Scientist: The target is FliS, the flagellar secretion chaperone from Ferrimonas.

Target sequence: MRGSLKAYSKMSVDSQKAEASPHKVVQLLLGGSIDKLIQAKLCIETKQISKKGELTGRTVEILTHLKAALDFEKGGEIADNLSALYEYAIRRITEANAENSGEKLDEVIDLLKTVKEGWDAIPAEHHQLKTPA

Starting binder: QNKESIKAILKKLKKDFINGFPYDFLYEGSKETLVSTYKALYLLLDEEEKEEFKKIMKEIEEEEEEEEEEDEESLEEFYKEAIKFLVAILIKRQ

Predicted structure:
Amino acid sequence: MRGSLKAYSKMSVDSQKAEASPHKVVQLLLGGSIDKLIQAKLCIETKQISKKGELTGRTVEILTHLKAALDFEKGGEIADNLSALYEYAIRRITEANAENSGEKLDEVIDLLKTVKEGWDAIPAEHHQLKTPA
Amino acid sequence: QNKESIKAILKKLKKDFINGFPYDFLYEGSKETLVSTYKALYLLLDEEEKEEFKKIMKEIEEEEEEEEEEDEESLEEFYKEAIKFLVAILIKRQ
């Protein structure tokens, strides 16, 4: 029997319960951004300037993606508000990087934690995209 | 640059999420969005996770070379599968 390697690979993915819902993806990107900024703050304190630059740069790329992924027609005011928050966060990270300011990184870490706390509180019944009314 | 307006926006946004506001503001997957999502998730991997992901993707590429997969629908499916593997790797951390 020439069982397909593709079939075995798909079986493994399915058994891993890999739900790539939009909600889960955003959760991971927000959490990862927060973690990178916490690490960047530590790099400032320990004078690891090259690593700090890498961490802040990757975080800006992730937030730029989150901003670009917004659907303003469906999301209305919420999408507008998220866009403004991401834009502000990107600007503050850029300033923090240029100034080596742990304080400005803390501000953005707190901002993103607040966004993520709200995102995490969305009930499971809404985690998949719904047909527009 | 107005910290006070940002704080007000955050407070309102948190209330909207908690009150069960349906989140229908995410852009559904155009080809461009799939590529961008893939790249953003890839940035979250550490070095060991990158090696794991590369092995998985190499096996998929070898299978698809045997099965003639070169149109636009195949590219979208490729990125959708890649995103699933990235998510699975990242969830394993937890």

Colleague: All the structures and binding effects here are computed predictions, and none has been measured.

Scientist: What does tyrosine in place of Ile9 do in the binder's first helix?

Colleague: It is predicted to be tolerated. Isoleucine touches the target's Asn81 and Leu85, while tyrosine keeps only Asn81, so this particular Leu85 contact seems dispensable. The parent sequence stays as it is.

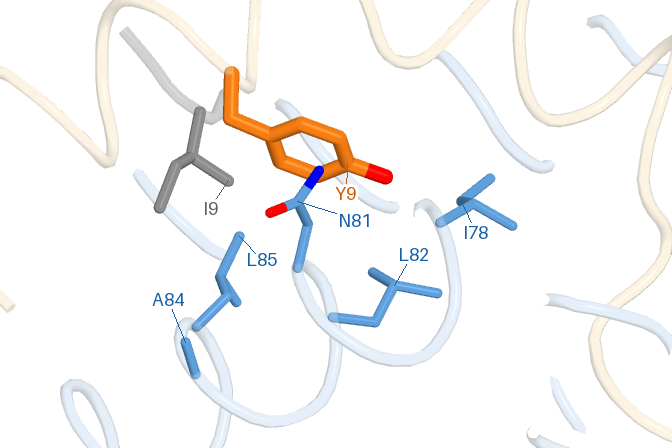
Tyrosine in place of Ile9 near Asn81 and Leu85, with the old side chain gray, the new one orange and target residues blue. The close-ups each come from a single predicted structure, whose polar contacts are dashed; a bond that most other predictions lack is treated as absent in the text.

Scientist: And tryptophan in place of Ala40, in the second helix?

Colleague: Computed binding goes down sharply, and alanine stays. It nestles against the target's Leu29 and His65. Tryptophan loses Leu29 and lies against Glu61, Ile62 and His65, while the binder's Leu43 loses its backbone hydrogen bond to the target's Lys36. The large ring probably keeps the helix from seating closely.

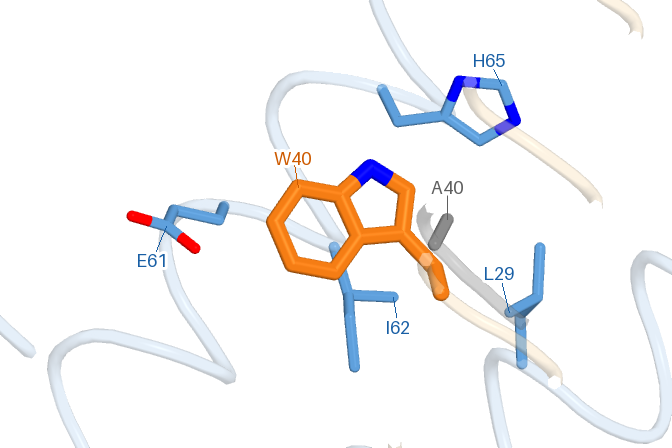
Tryptophan in place of Ala40, with the target's Leu29, Glu61, Ile62 and His65.

Scientist: What about glutamate in place of Lys3, in the first helix, with arginine in place of Gln94 at the C-terminus?

Colleague: Computed binding is about the same, so neither is kept. Glutamate turns a repulsion from the target's Arg92 into a salt bridge, but sits near the negatively charged Glu107, which may cancel the benefit. Gln94 only grazes the target's Leu28, and arginine finds no lasting partner.

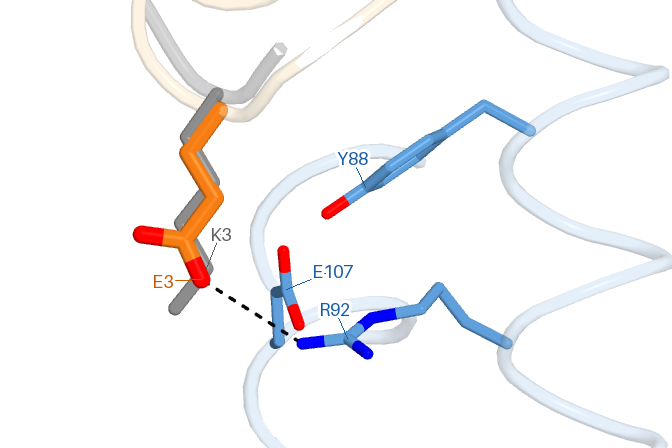
Glutamate in place of Lys3, with the target's Tyr88, Arg92 and Glu107.

Scientist: Suppose we take glutamate in place of Asp16, in the first helix, and arginine in place of Glu69, in a loop?

Colleague: The pair is predicted to be tolerated, leaving the parent sequence unchanged. Either acid at position 16 rests against the target's Ile78, though the longer one approaches the like charge of Glu77. Position 69 has no stable contact before or after.

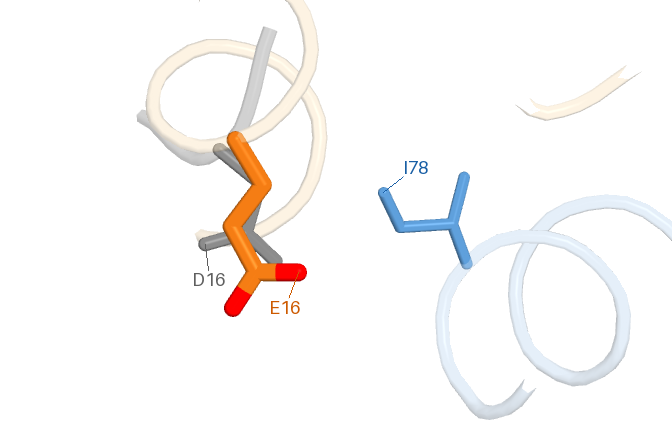
Glutamate in place of Asp16, with the target's Ile78.

Scientist: How does isoleucine in place of Phe85 fare in the fourth helix?

Colleague: Computed binding holds steady, and it isn't carried forward. Both hydrophobic side chains meet the target's Val13, so that contact apparently needs no aromatic ring.

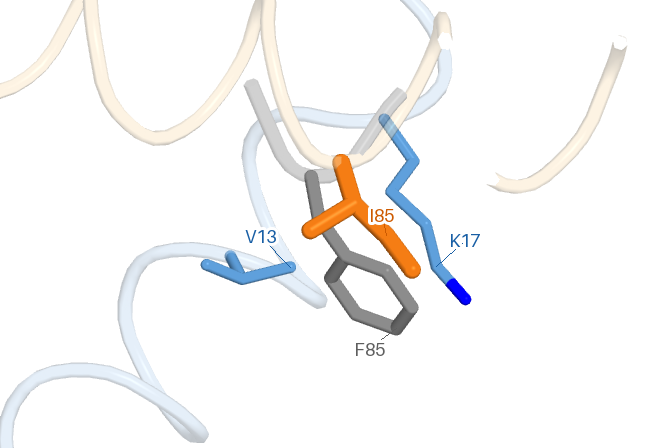
Isoleucine in place of Phe85, with the target's Val13 and Lys17.

Scientist: And aspartate in place of Glu28, in the loop between the first two helices?

Colleague: That is predicted to be tolerated, with no gain to keep. Glutamate has no regular partner, and aspartate, a shorter version of the same charge, merely brushes the target's Lys130.

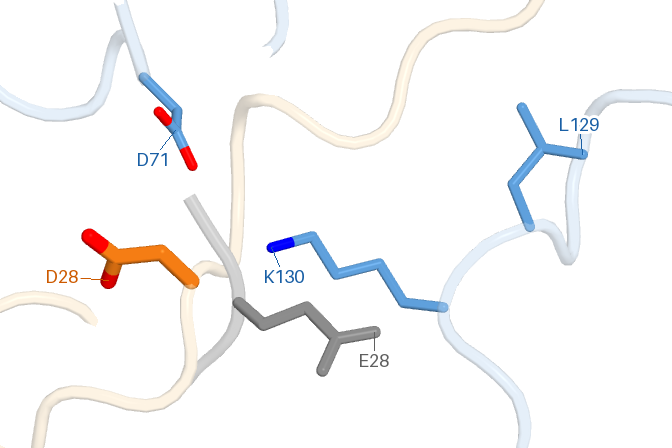
Aspartate in place of Glu28, with the target's Asp71, Leu129 and Lys130.

Scientist: What happens with arginine in place of Leu41, in the second helix, and valine in place of Ile91, in the fourth?

Colleague: Together they are predicted to diminish binding, and both are dropped. Leucine covers the target's hydrophobic Val25, Leu28 and Leu29. Arginine trades these for a hydrogen bond to His65, and the binder shifts. Position 91 makes only glancing contacts either way. Putting a charge at that greasy patch is the likelier cause, though this step cannot separate the mutations.

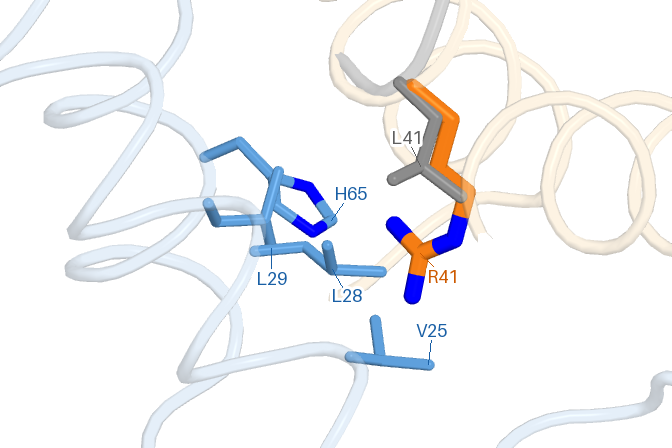
Arginine in place of Leu41, with the target's Val25, Leu28, Leu29 and His65.

Scientist: How about isoleucine in place of Glu63, in the third helix, plus valine in place of Lys84, in the fourth?

Colleague: Computed binding hardly moves, so the parent sequence stands. Isoleucine adds the target's Leu5 to an existing Lys6 contact. Valine settles against the target's Val13, Gln16 and Ala20, where lysine only skims Ala18 and Ala20. Extra hydrophobic contact here brings no evident reward.

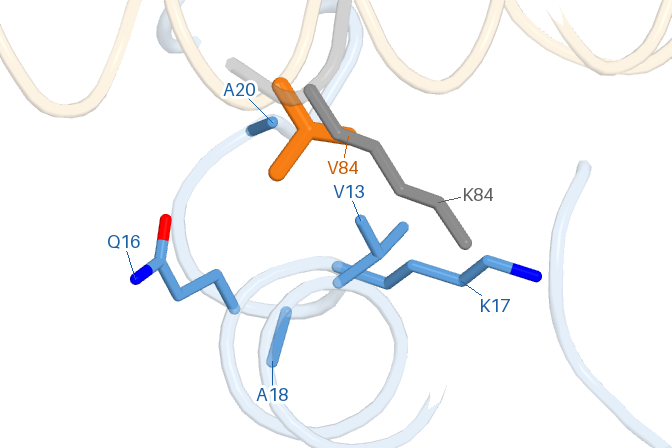
Valine in place of Lys84, with the target's Val13, Gln16 and Ala20.

Scientist: What does threonine in place of Pro22 do in the first loop?

Colleague: It is predicted to be tolerated but isn't adopted. Proline has no consistent contact, and threonine just grazes the target's Ile78. The binder shifts without an apparent advantage.

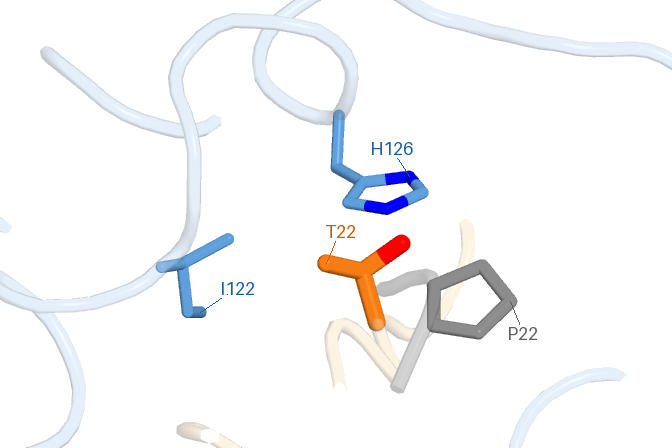
Threonine in place of Pro22, with the target's Ile122 and His126.

Scientist: And valine in place of Phe25, in the same loop?

Colleague: Computed binding goes up, and this becomes the parent sequence. Phenylalanine scarcely reaches the target's Ala69, whereas valine lies against Lys74. The smaller side chain may fit more easily beside the target's loop, though the contacts offer only a partial explanation.

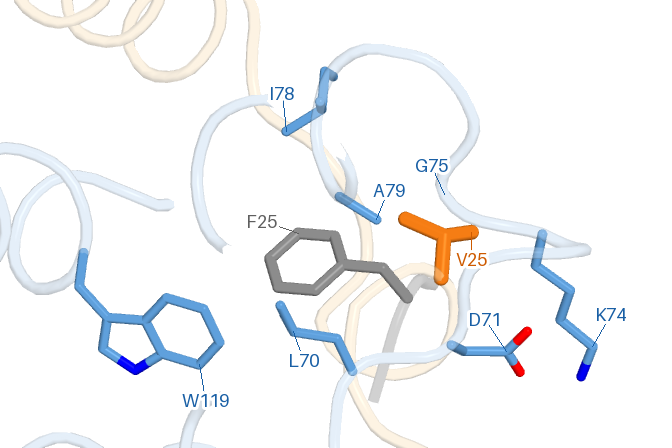
Valine in place of Phe25, with the target's Leu70, Asp71, Lys74 and Ile78.

Scientist: What about phenylalanine in place of Ile6, in the first helix, with leucine in place of Glu81, in the fourth?

Colleague: The combination is predicted to be damaging and is set aside. Position 6 still meets the target's Leu85 and Tyr88, and position 81 has no firm contact in either form. The binder's Gln1 and Thr37 lose hydrogen bonds to the target's Arg91 and His65, but contacts form elsewhere, so the cause is unclear.

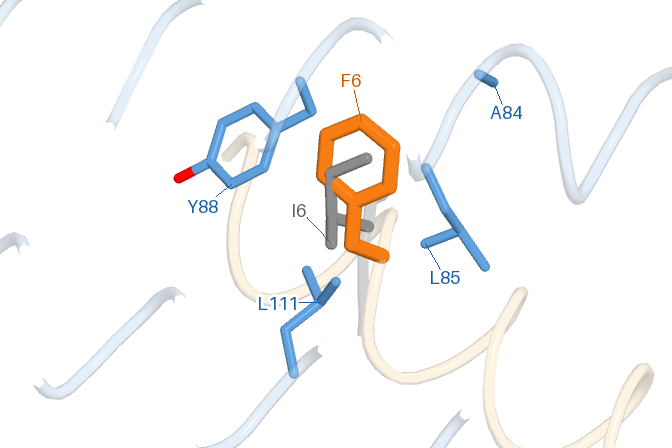
Phenylalanine in place of Ile6, with the target's Leu85, Tyr88 and Leu111.

Scientist: How does asparagine in place of Leu13 fare in the first helix?

Colleague: Computed binding goes down, so leucine remains. It sits against the target's Leu82, while asparagine meets Ile78 instead. The binder shifts, and its Ile6 and Ile9 lose the target's Tyr88 and Leu85. A polar amide probably anchors the helix poorly on this hydrophobic surface.

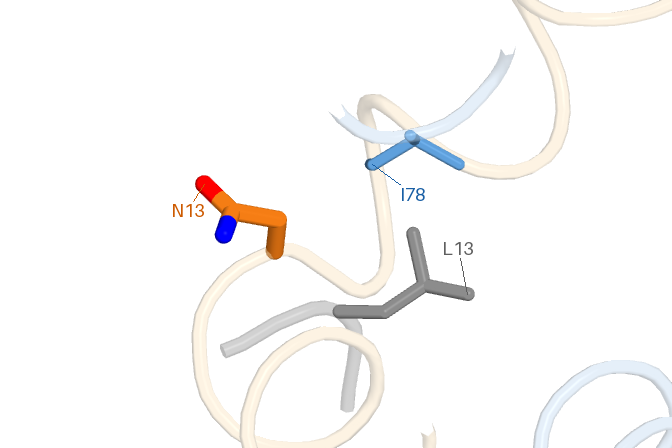
Asparagine in place of Leu13 beside the target's Ile78, with the old binder overlaid on the new pose.

Scientist: And tyrosine in place of Phe17, one turn along?

Colleague: This is predicted to diminish binding, and the parent sequence keeps phenylalanine. Its ring touches the target's Leu82, Gly118, Trp119 and Ile122, while tyrosine retains only Gly118 and Trp119. The pocket seems to have little room for a polar hydroxyl.

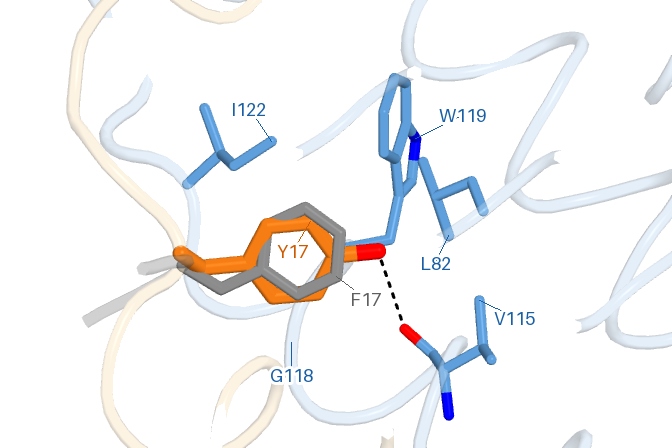
Tyrosine in place of Phe17, with the target's Leu82, Gly118, Trp119 and Ile122.

Scientist: What does tryptophan in place of Leu10 do in that helix?

Colleague: It is predicted to be damaging and is not kept. Leucine bridges the target's Leu85 and Thr114. Tryptophan leaves Leu85 and lies along Thr114, Val115 and Gly118. Its bulk may crowd the meeting helices.

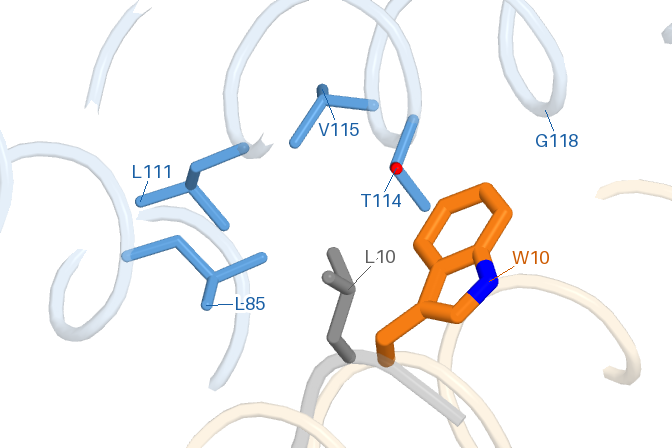
Tryptophan in place of Leu10, with the target's Leu85, Thr114, Val115 and Gly118.

Scientist: What about alanine in place of Leu10, with tyrosine in place of Thr37 in the second helix?

Colleague: The pair is predicted to boost binding, and both enter the parent sequence. Alanine keeps only the target's Thr114. Tyrosine gives up threonine's hydrogen bond to the target's His65 but spreads across Pro22, Val25, Val26 and Ala69, and the binder's Thr33 gains a hydrogen bond to that alanine's backbone. Covering this hydrophobic patch plausibly helps, but neither mutation can be credited alone. Since alanine also loses Leu85, bulk looks the better explanation for tryptophan's result.

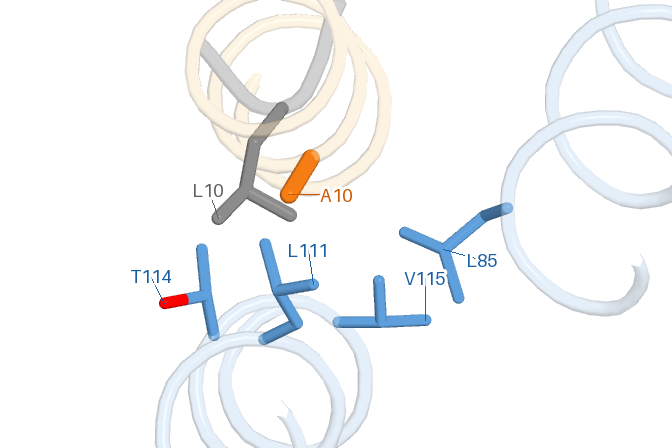
Alanine in place of Leu10, with the target's Leu85, Leu111, Thr114 and Val115.

Scientist: And leucine in place of Tyr27, in the first loop?

Colleague: Computed binding stays level, so tyrosine remains. Leucine exchanges the target's Pro22 for Ala69, Leu70 and Asp71, making a backbone hydrogen bond with Ala69. The binder's Thr33 loses its own bond to that residue, so the changes may balance.

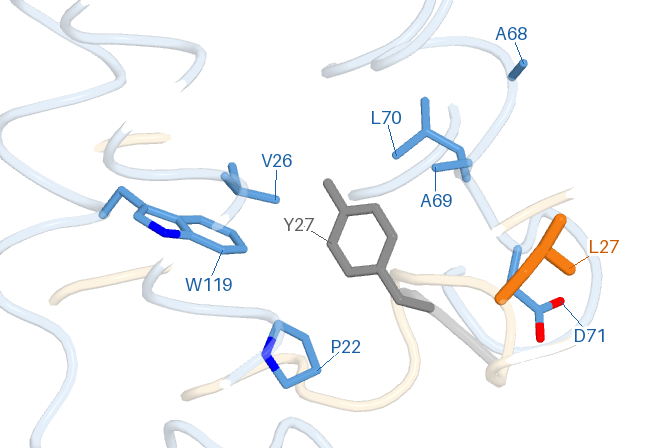
Leucine in place of Tyr27, with the target's Pro22, Ala69, Leu70 and Asp71.

Scientist: How about leucine in place of Phe21, also in that loop?

Colleague: It is predicted to be tolerated, and the parent sequence is unchanged. Both side chains lean on the target's Ile78, which appears to accept either hydrophobic shape.

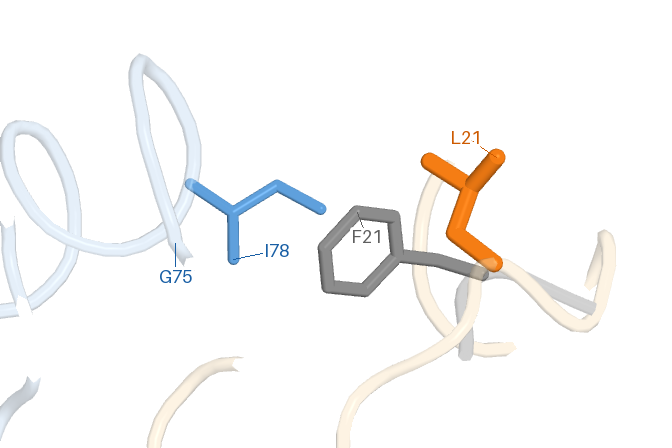
Leucine in place of Phe21, with the target's Gly75 and Ile78.

Scientist: Which design comes out best overall?

Colleague: The one with alanine in place of Leu10, valine in place of Phe25 and tyrosine in place of Thr37. Its computed binding is far above the starting binder's, and its interface is predicted with confidence.

Final binder: QNKESIKAIAKKLKKDFINGFPYDVLYEGSKETLVSYYKALYLLLDEEEKEEFKKIMKEIEEEEEEEEEEDEESLEEFYKEAIKFLVAILIKRQ

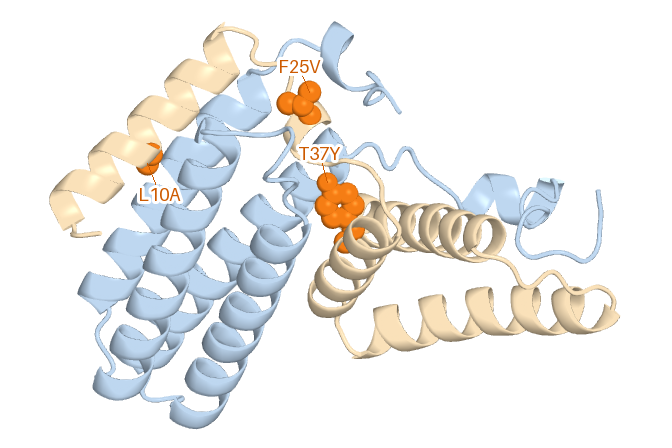
The final complex, with the target pale blue, the binder pale orange and the side chains that differ from the start as orange spheres.

Scientist: So what does this target want from a binder?

Colleague: The predictions favor closely fitted hydrophobic side chains on two surfaces. In the binder's first helix, Leu13 and Phe17 cover the target's Leu82, with the ring also reaching Gly118, Trp119 and Ile122. In the second helix, a small Ala40 and a nonpolar Leu41 meet the patch around the target's Leu29. An aromatic Tyr37 extends that coverage to the target's Pro22 and Val26, and is favored in combination with a small Ala10. The loop between these helices does better with valine than phenylalanine at position 25.

The predictions argue against tryptophan at binder positions 10 and 40, polar groups at 13 and 17, and probably a charge at 41. The peripheral charge changes and extra hydrophobic contacts from the third and fourth helices offer no clear computed gain.